Side-chain preferences of a minibinder against a Sphingomonas JAB domain

The site on this JAB domain-containing protein from Sphingomonas is largely helical and mixes aliphatic side chains with charges of both signs. A binder has to cover the nonpolar surface closely enough to displace water while accommodating the charged groups around it.

Target sequence: MRHQRAETPALLNGVEAARRFFAPSFPHGAEREKLVVAHVDSGARCIWTSQYDGQTDFVDLPIKTIIAEALRIGSSGIILAHNHPGGDTRPSRSDFAATRKLSLACDAIDLALLDHLILAGKKCASMRQMGYL

Starting design, a 76-residue minibinder: MRERILRILRKLLRRVKNPEIARYIREALEAAERGEPADPAKAKLRTIGKGETPEEVREQALVAIVLFVLNLLEEQ

The two are predicted to dock like this:
Amino acid sequence: MRHQRAETPALLNGVEAARRFFAPSFPHGAEREKLVVAHVDSGARCIWTSQYDGQTDFVDLPIKTIIAEALRIGSSGIILAHNHPGGDTRPSRSDFAATRKLSLACDAIDLALLDHLILAGKKCASMRQMGYL
Amino acid sequence: MRERILRILRKLLRRVKNPEIARYIREALEAAERGEPADPAKAKLRTIGKGETPEEVREQALVAIVLFVLNLLEEQ
């Protein structure tokens, strides 16, 4: 367990709400990619967060860890966020492959993968809005 | 967590088309419902041959999820 956010339940019912929620986890000038996972209840309120540092490539997303946490916490859904230190919010091929693999695992266990956000500076891309989810 | 895992196992059992795999998942589910180790069924699931067709690959992924959630249940 790398990180747990304060327990004030934020309502993550849209891309802008999610963007505001994740922004503090991705301070300006980050040199490495970081993944933050928000677990939500059936009302889209955040009940838990997990942070996974030190990754320079998301080809090996910690899918088993994410799924295990979701089952233990009892979350209804998750929202992912990660950053691109280089300033480009476009998903890489590895981002797509990892997201699709996680999506299939979530579907198998009735966990909603609500979105995957990519943050780069002040920019944010939603893979769901782009049609990739 | 136990109840959610049992629901997942029932759903996965309905999604599997290979009758041999379905038999082993059902065996594992019945053991889990009785609160008993699912080790015999898990061992059988590990013996399933690895095919290369898209359907076989999808069912191998389902088996991997079944084994994973059974292990989580037994850790509790």

All structures and changes in binding described here were computed, and none was measured experimentally. The starting design could not be placed on the target with confidence. It served as the first template, meaning the best design so far, on which each round was built and against which it was judged.

Round 1. The substitution A61F, in helix 4 of the binder, was predicted to boost binding. With alanine here the complex had no reliable arrangement, whereas F61 settled against target residues K101, L104 and A105. The phenyl ring reaches much farther than a methyl group, and it probably supplied an anchor by covering the leucine, the alanine and the hydrocarbon stem of the lysine. This variant became the template.

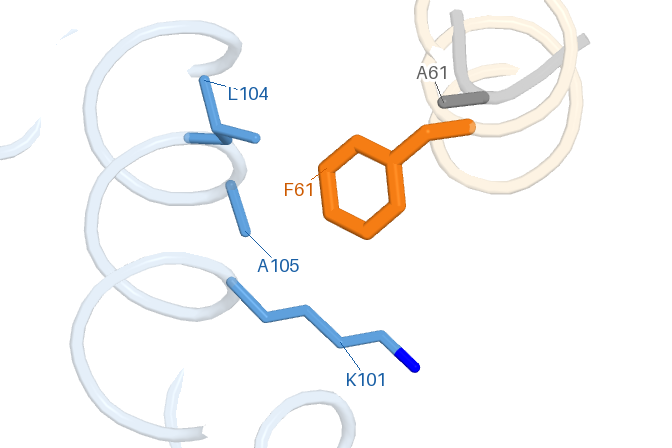
A61F is shown with target residues K101, L104 and A105, with the old side chain in gray, the new one in orange and the target's residues in blue. Throughout, dashed lines are the polar contacts of just the one model drawn; a bond that most other predictions lack is treated as absent in the text.

Round 2. L12R, in helix 1, was expected to give a much stronger binder. L12 had rested on target A108, and R12 kept that contact while adding a salt bridge to target D107. Arginine appeared to suit this boundary between nonpolar and acidic surface because it carries a positive charge on a long aliphatic stem. Nearby, binder R4 moved its hydrogen bond from the backbone of target S75 to that of L71, and binder I5 replaced M1 and R4 in packing on L71. The gain came even though binder R58 now lay near the like-charged R100 of the target. L12R was carried forward.

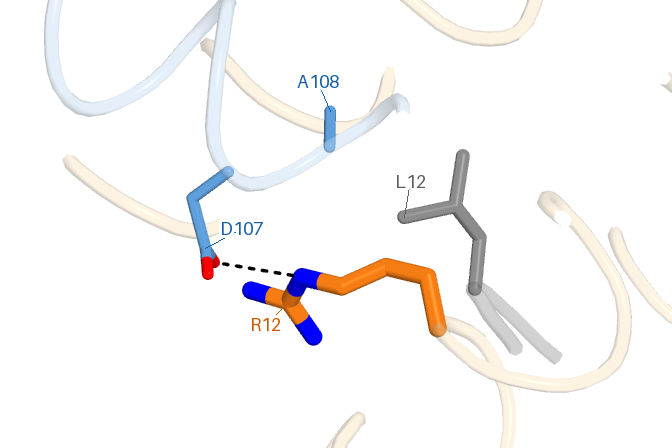
L12R is shown with target residues D107 and A108.

Round 3. V69S, in helix 4, was predicted to be severely damaging. V69 had packed against target L71, and with serine in its place no dependable binding arrangement emerged. A small hydroxyl-bearing side chain covers a leucine poorly and is costly to remove from water, which may explain the loss. The template kept V69.

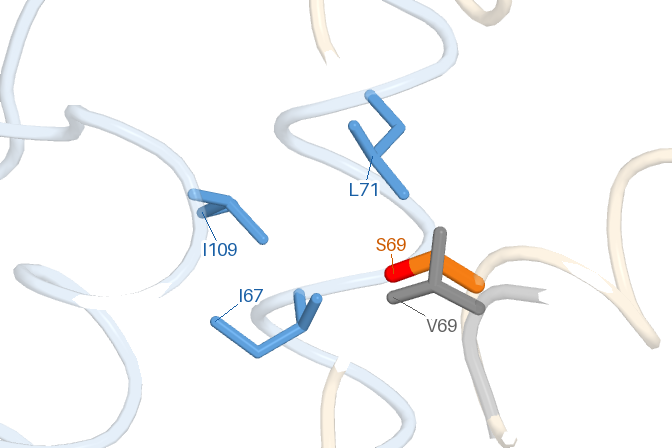
V69S is shown with target residues I67, L71 and I109.

Round 4. A far weaker binder was expected from F68L, also in helix 4. F68 had spanned target K64, I67 and A68, but leucine reached only K64. Binder R12 gained a hydrogen bond to the backbone of target D107 and a salt bridge to D110, and binder V69 met target I109, while binder R4 lost its hydrogen bond to target L71. The new contacts did not compensate, suggesting that this patch needed the breadth of the ring as well as nonpolar character. The substitution was dropped.

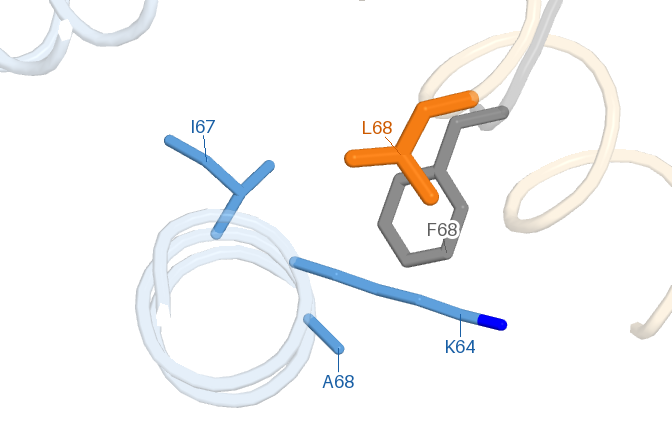
F68L is shown with target residues K64, I67 and A68.

Round 5. F68Q was predicted to diminish binding sharply. Glutamine retained the packing on target K64 and I67 and formed a hydrogen bond to the K64 backbone, but it lost target A68. In binder helix 1, M1 and R4 took over from I5 on target L71, the hydrogen bond from R4 shifted to the backbone of target A70, and R12 lost its salt bridge to target D107. A polar bond was apparently a poor exchange for the ring's nonpolar coverage, and F68 stayed.

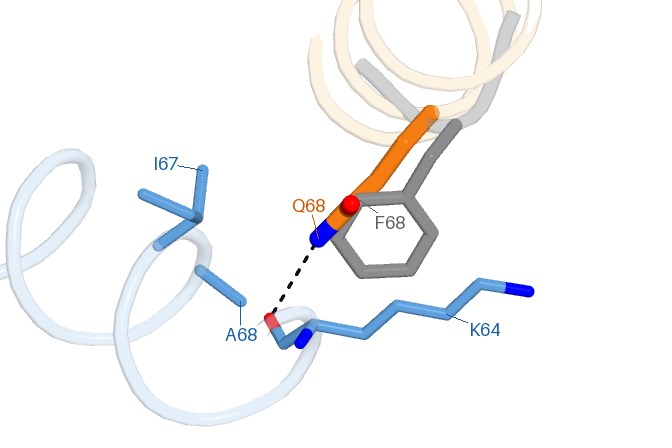
F68Q is shown with target residues K64, I67 and A68.

Round 6. F68D was expected to hurt binding greatly. The ring's contacts with target K64, I67 and A68 gave way to a complex too uncertain to interpret. Although aspartate could in principle pair with K64, a short, charged side chain was probably ill suited to the hydrocarbon surface beside that lysine. The template was unchanged.

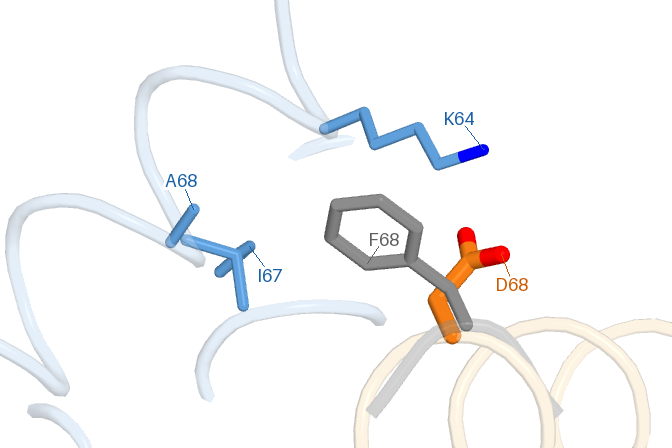
F68D is shown with target residues K64, I67 and A68.

Round 7. Together, R12D and F68N were predicted to be highly damaging. The variant had no reliable placement on the target. R12D put a negative charge where arginine had paired with target D107 and rested on A108, and F68N put a small amide where the ring had covered target K64, I67 and A68. Either could plausibly have caused the loss, and their effects could not be separated. Neither was kept.

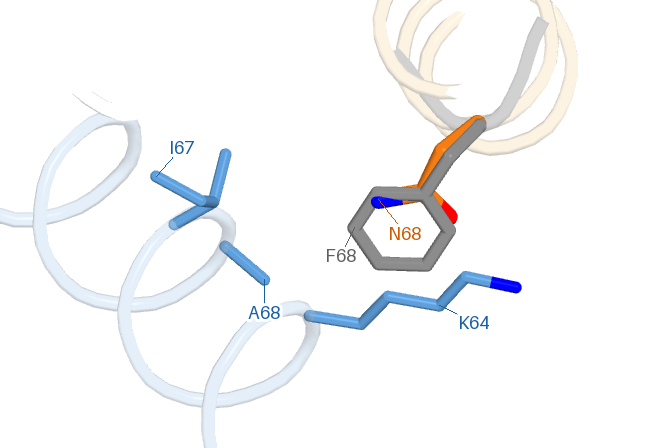
F68N is shown with target residues K64, I67 and A68, with the variant laid onto the earlier design's pose.

Round 8. R15N, in helix 1, was expected to produce a much weaker binder. R15 had formed a salt bridge with target D107, whereas the shorter, neutral asparagine made no lasting contact. Binder R12 also traded its salt bridge to D107 for a hydrogen bond to that residue's backbone. The aspartate thus lost both charged partners, which suggested that ion pairing there was an important part of the interface. R15 was retained.

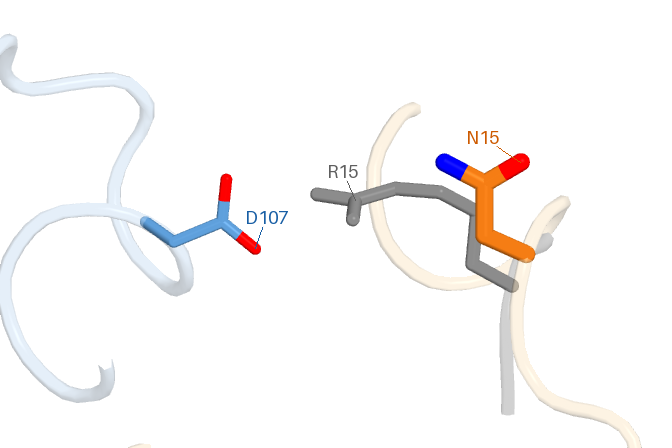
R15N is shown with target residue D107.

Round 9. The pair L62I and F68Y, both in helix 4, was predicted to diminish binding greatly. I62 packed on target A108 as leucine had, but Y68 touched only target K64, giving up I67 and A68. A new hydrogen bond from binder R12 to the backbone of target D107 did not offset the change. The tyrosine hydroxyl may have displaced the ring, although β-branched isoleucine is also less favorable in a helix, so neither substitution could be singled out. Both were discarded.

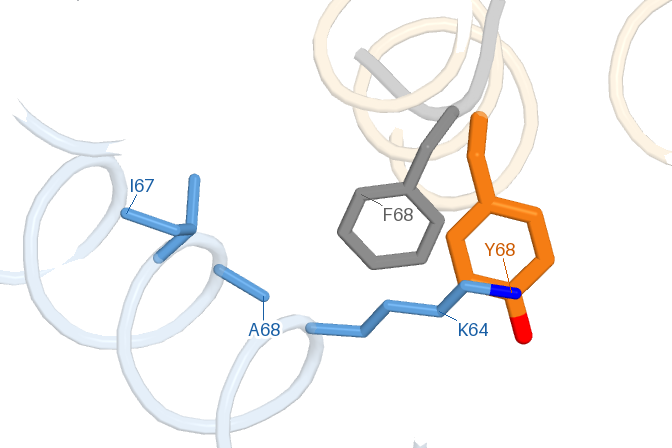
F68Y is shown with target residues K64, I67 and A68.

Round 10. K44R in helix 3, combined with V63A in helix 4, was expected to hurt. Neither position touched the target consistently before or after, and the only interface change was that binder R58 no longer lay close to target R100. Relieving a like-charge approach should if anything be favorable, so the contacts did not explain the result. The template stayed as it was.

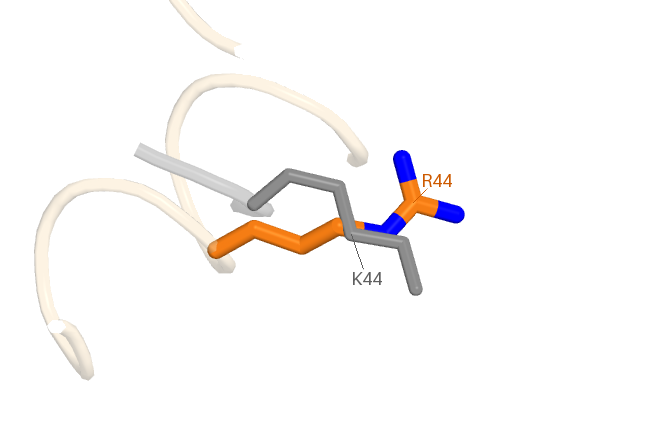
K44R is shown, with no target residue close enough to be drawn.

Round 11. L9S, in helix 1, was predicted to be damaging. L9 had only grazed target A108, and serine made no persistent contact. The larger changes were indirect: binder R12 and R15 both lost their salt bridges to target D107, binder M1 and R4 came to rest on target L71, and the R4 hydrogen bond moved from the L71 backbone to that of target S75. L9 may therefore have helped hold helix 1 in position, and it was kept.

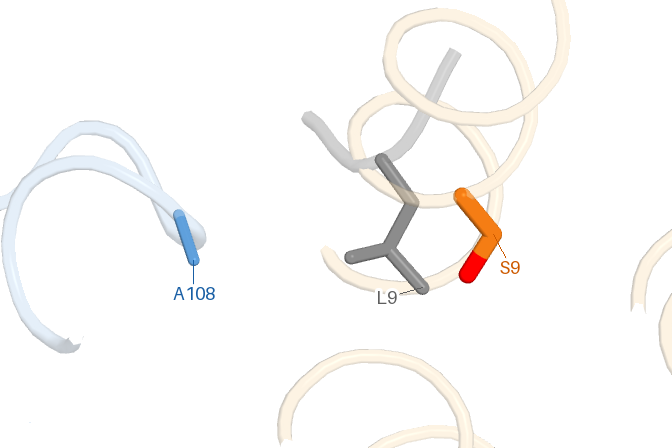
L9S is shown with target residue A108.

Round 12. With L6F, in helix 1, the design was expected to be a weaker binder. Neither leucine nor phenylalanine engaged the target steadily, leaving no contact that accounted for the decline. The larger ring might have fitted less well within the binder itself. It was not adopted.

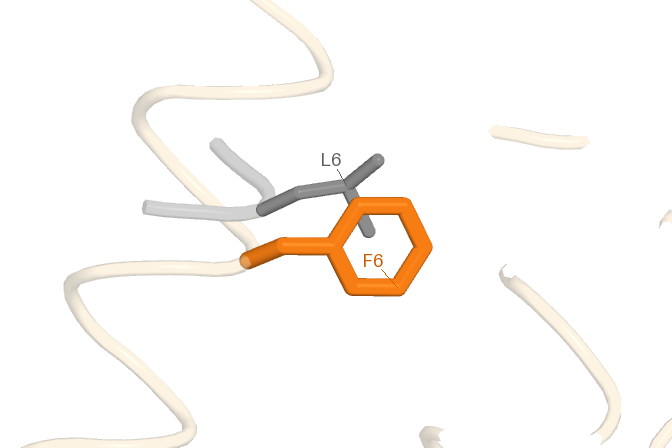
L6F is shown, with no target residue close enough to be drawn.

Round 13. K11R, in helix 1, was predicted to be advantageous. Arginine preserved the salt bridge that lysine had made with target D110, and binder R15 gained a salt bridge to the same aspartate. The guanidinium group offers more hydrogen-bond donors than an amine and may have positioned the helix so that both arginines could reach D110. This variant became the new template.

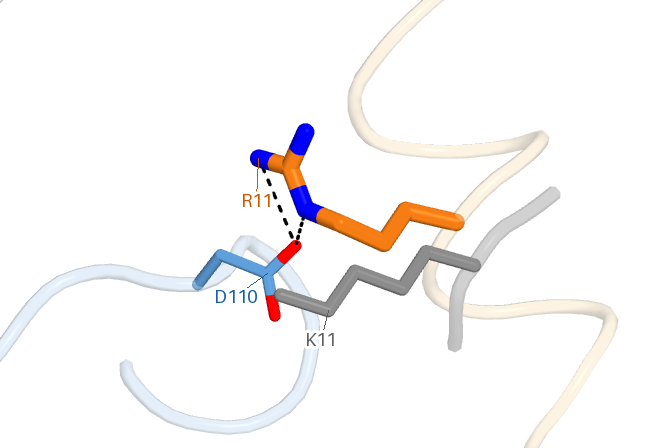
K11R is shown with target residue D110.

Round 14. I8L, in helix 1, was expected to hurt binding. I8 had packed on target I109, and leucine kept that contact while also touching target D110. Binder R4 added a hydrogen bond to the backbone of target R72. These additions did not explain a decline, though isoleucine's shape may have fitted I109 more closely. The template kept I8.

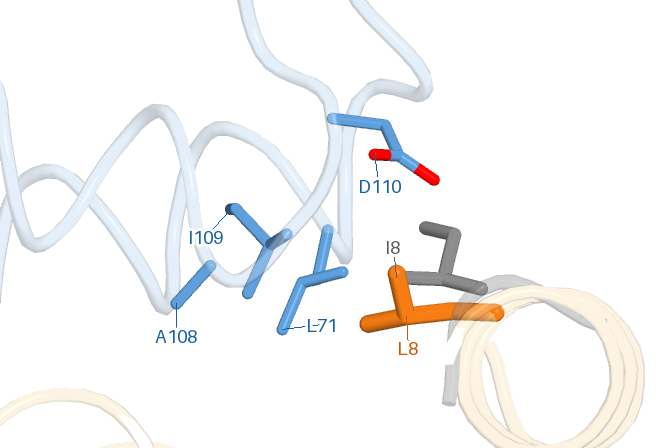
I8L is shown with target residues L71, A108, I109 and D110.

Round 15. L62F and E75R, made together in helix 4, were predicted to boost binding. F62 lay on target A108 as leucine had, position 75 had no steady contact with either side chain, and binder R12 gained packing against target D107. The ring may have covered the small alanine more fully, or the charge reversal may have acted at a distance, but the credit could not be divided. Both substitutions entered the template.

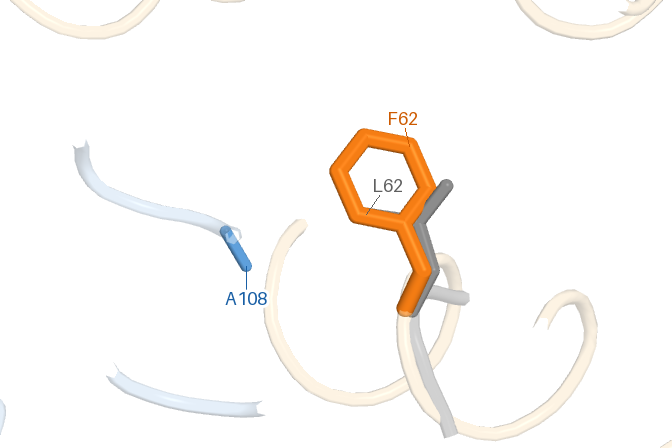
L62F is shown with target residue A108.

Round 16. I5F, in helix 1, was expected to yield a far weaker binder. Phenylalanine still packed on target L71, as isoleucine had, but binder V69 lost its contact with that leucine. The bulkier ring probably crowded a spot shared by helices 1 and 4, in keeping with the sensitivity of position 69 in round 3. I5 was retained.

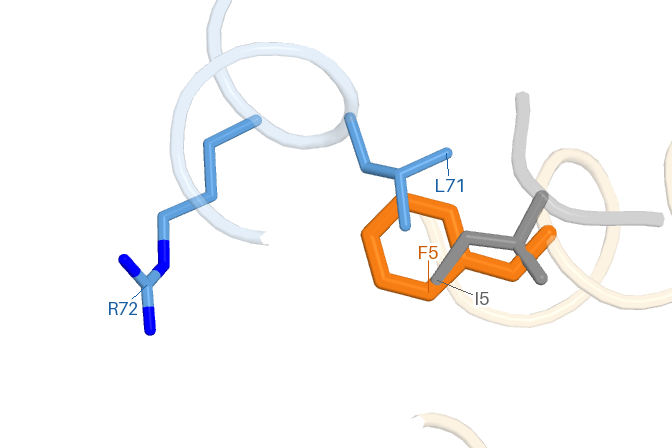
I5F is shown with target residues L71 and R72.

The best design overall was the template from round 15, carrying K11R, L12R, A61F, L62F and E75R. It was expected to be a much stronger binder than the starting design, and its interface was predicted with confidence.

Final design: MRERILRILRRRLRRVKNPEIARYIREALEAAERGEPADPAKAKLRTIGKGETPEEVREQFFVAIVLFVLNLLERQ

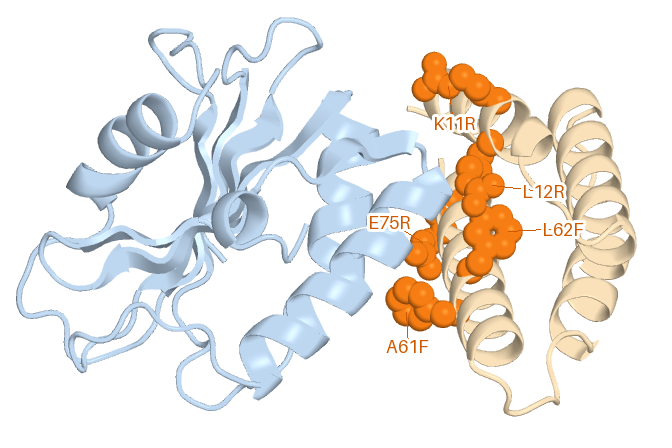
The whole final complex is shown with the target in pale blue, the binder in pale orange and the side chains that differ from the start as orange spheres.

Overall, the predictions favored a nonpolar helix 4 paired with a basic helix 1. On helix 4, they favored phenylalanine at position 61 over target K101, L104 and A105, and at position 68 over the target patch around K64 and A68, where every replacement tried fared much worse. Binder F62 and I65 covered target A108, although F62 was tested only alongside E75R and I65 was never varied. Compact branched side chains were preferred around target L71 (binder I5 and V69) and target I109 (binder I8). On helix 1, arginines at positions 11, 12 and 15 were favored for the target's acidic D107 and D110, while binder R4 hydrogen-bonded to the backbone of target L71 and R72.

The predictions argued against polar side chains at binder positions 9, 68 and 69, leucine at 8 or 68, a ring at 5 or 6, and removal of the charge at 15. Additional contacts did not guarantee better predicted binding, and positions away from the target were not necessarily free to change.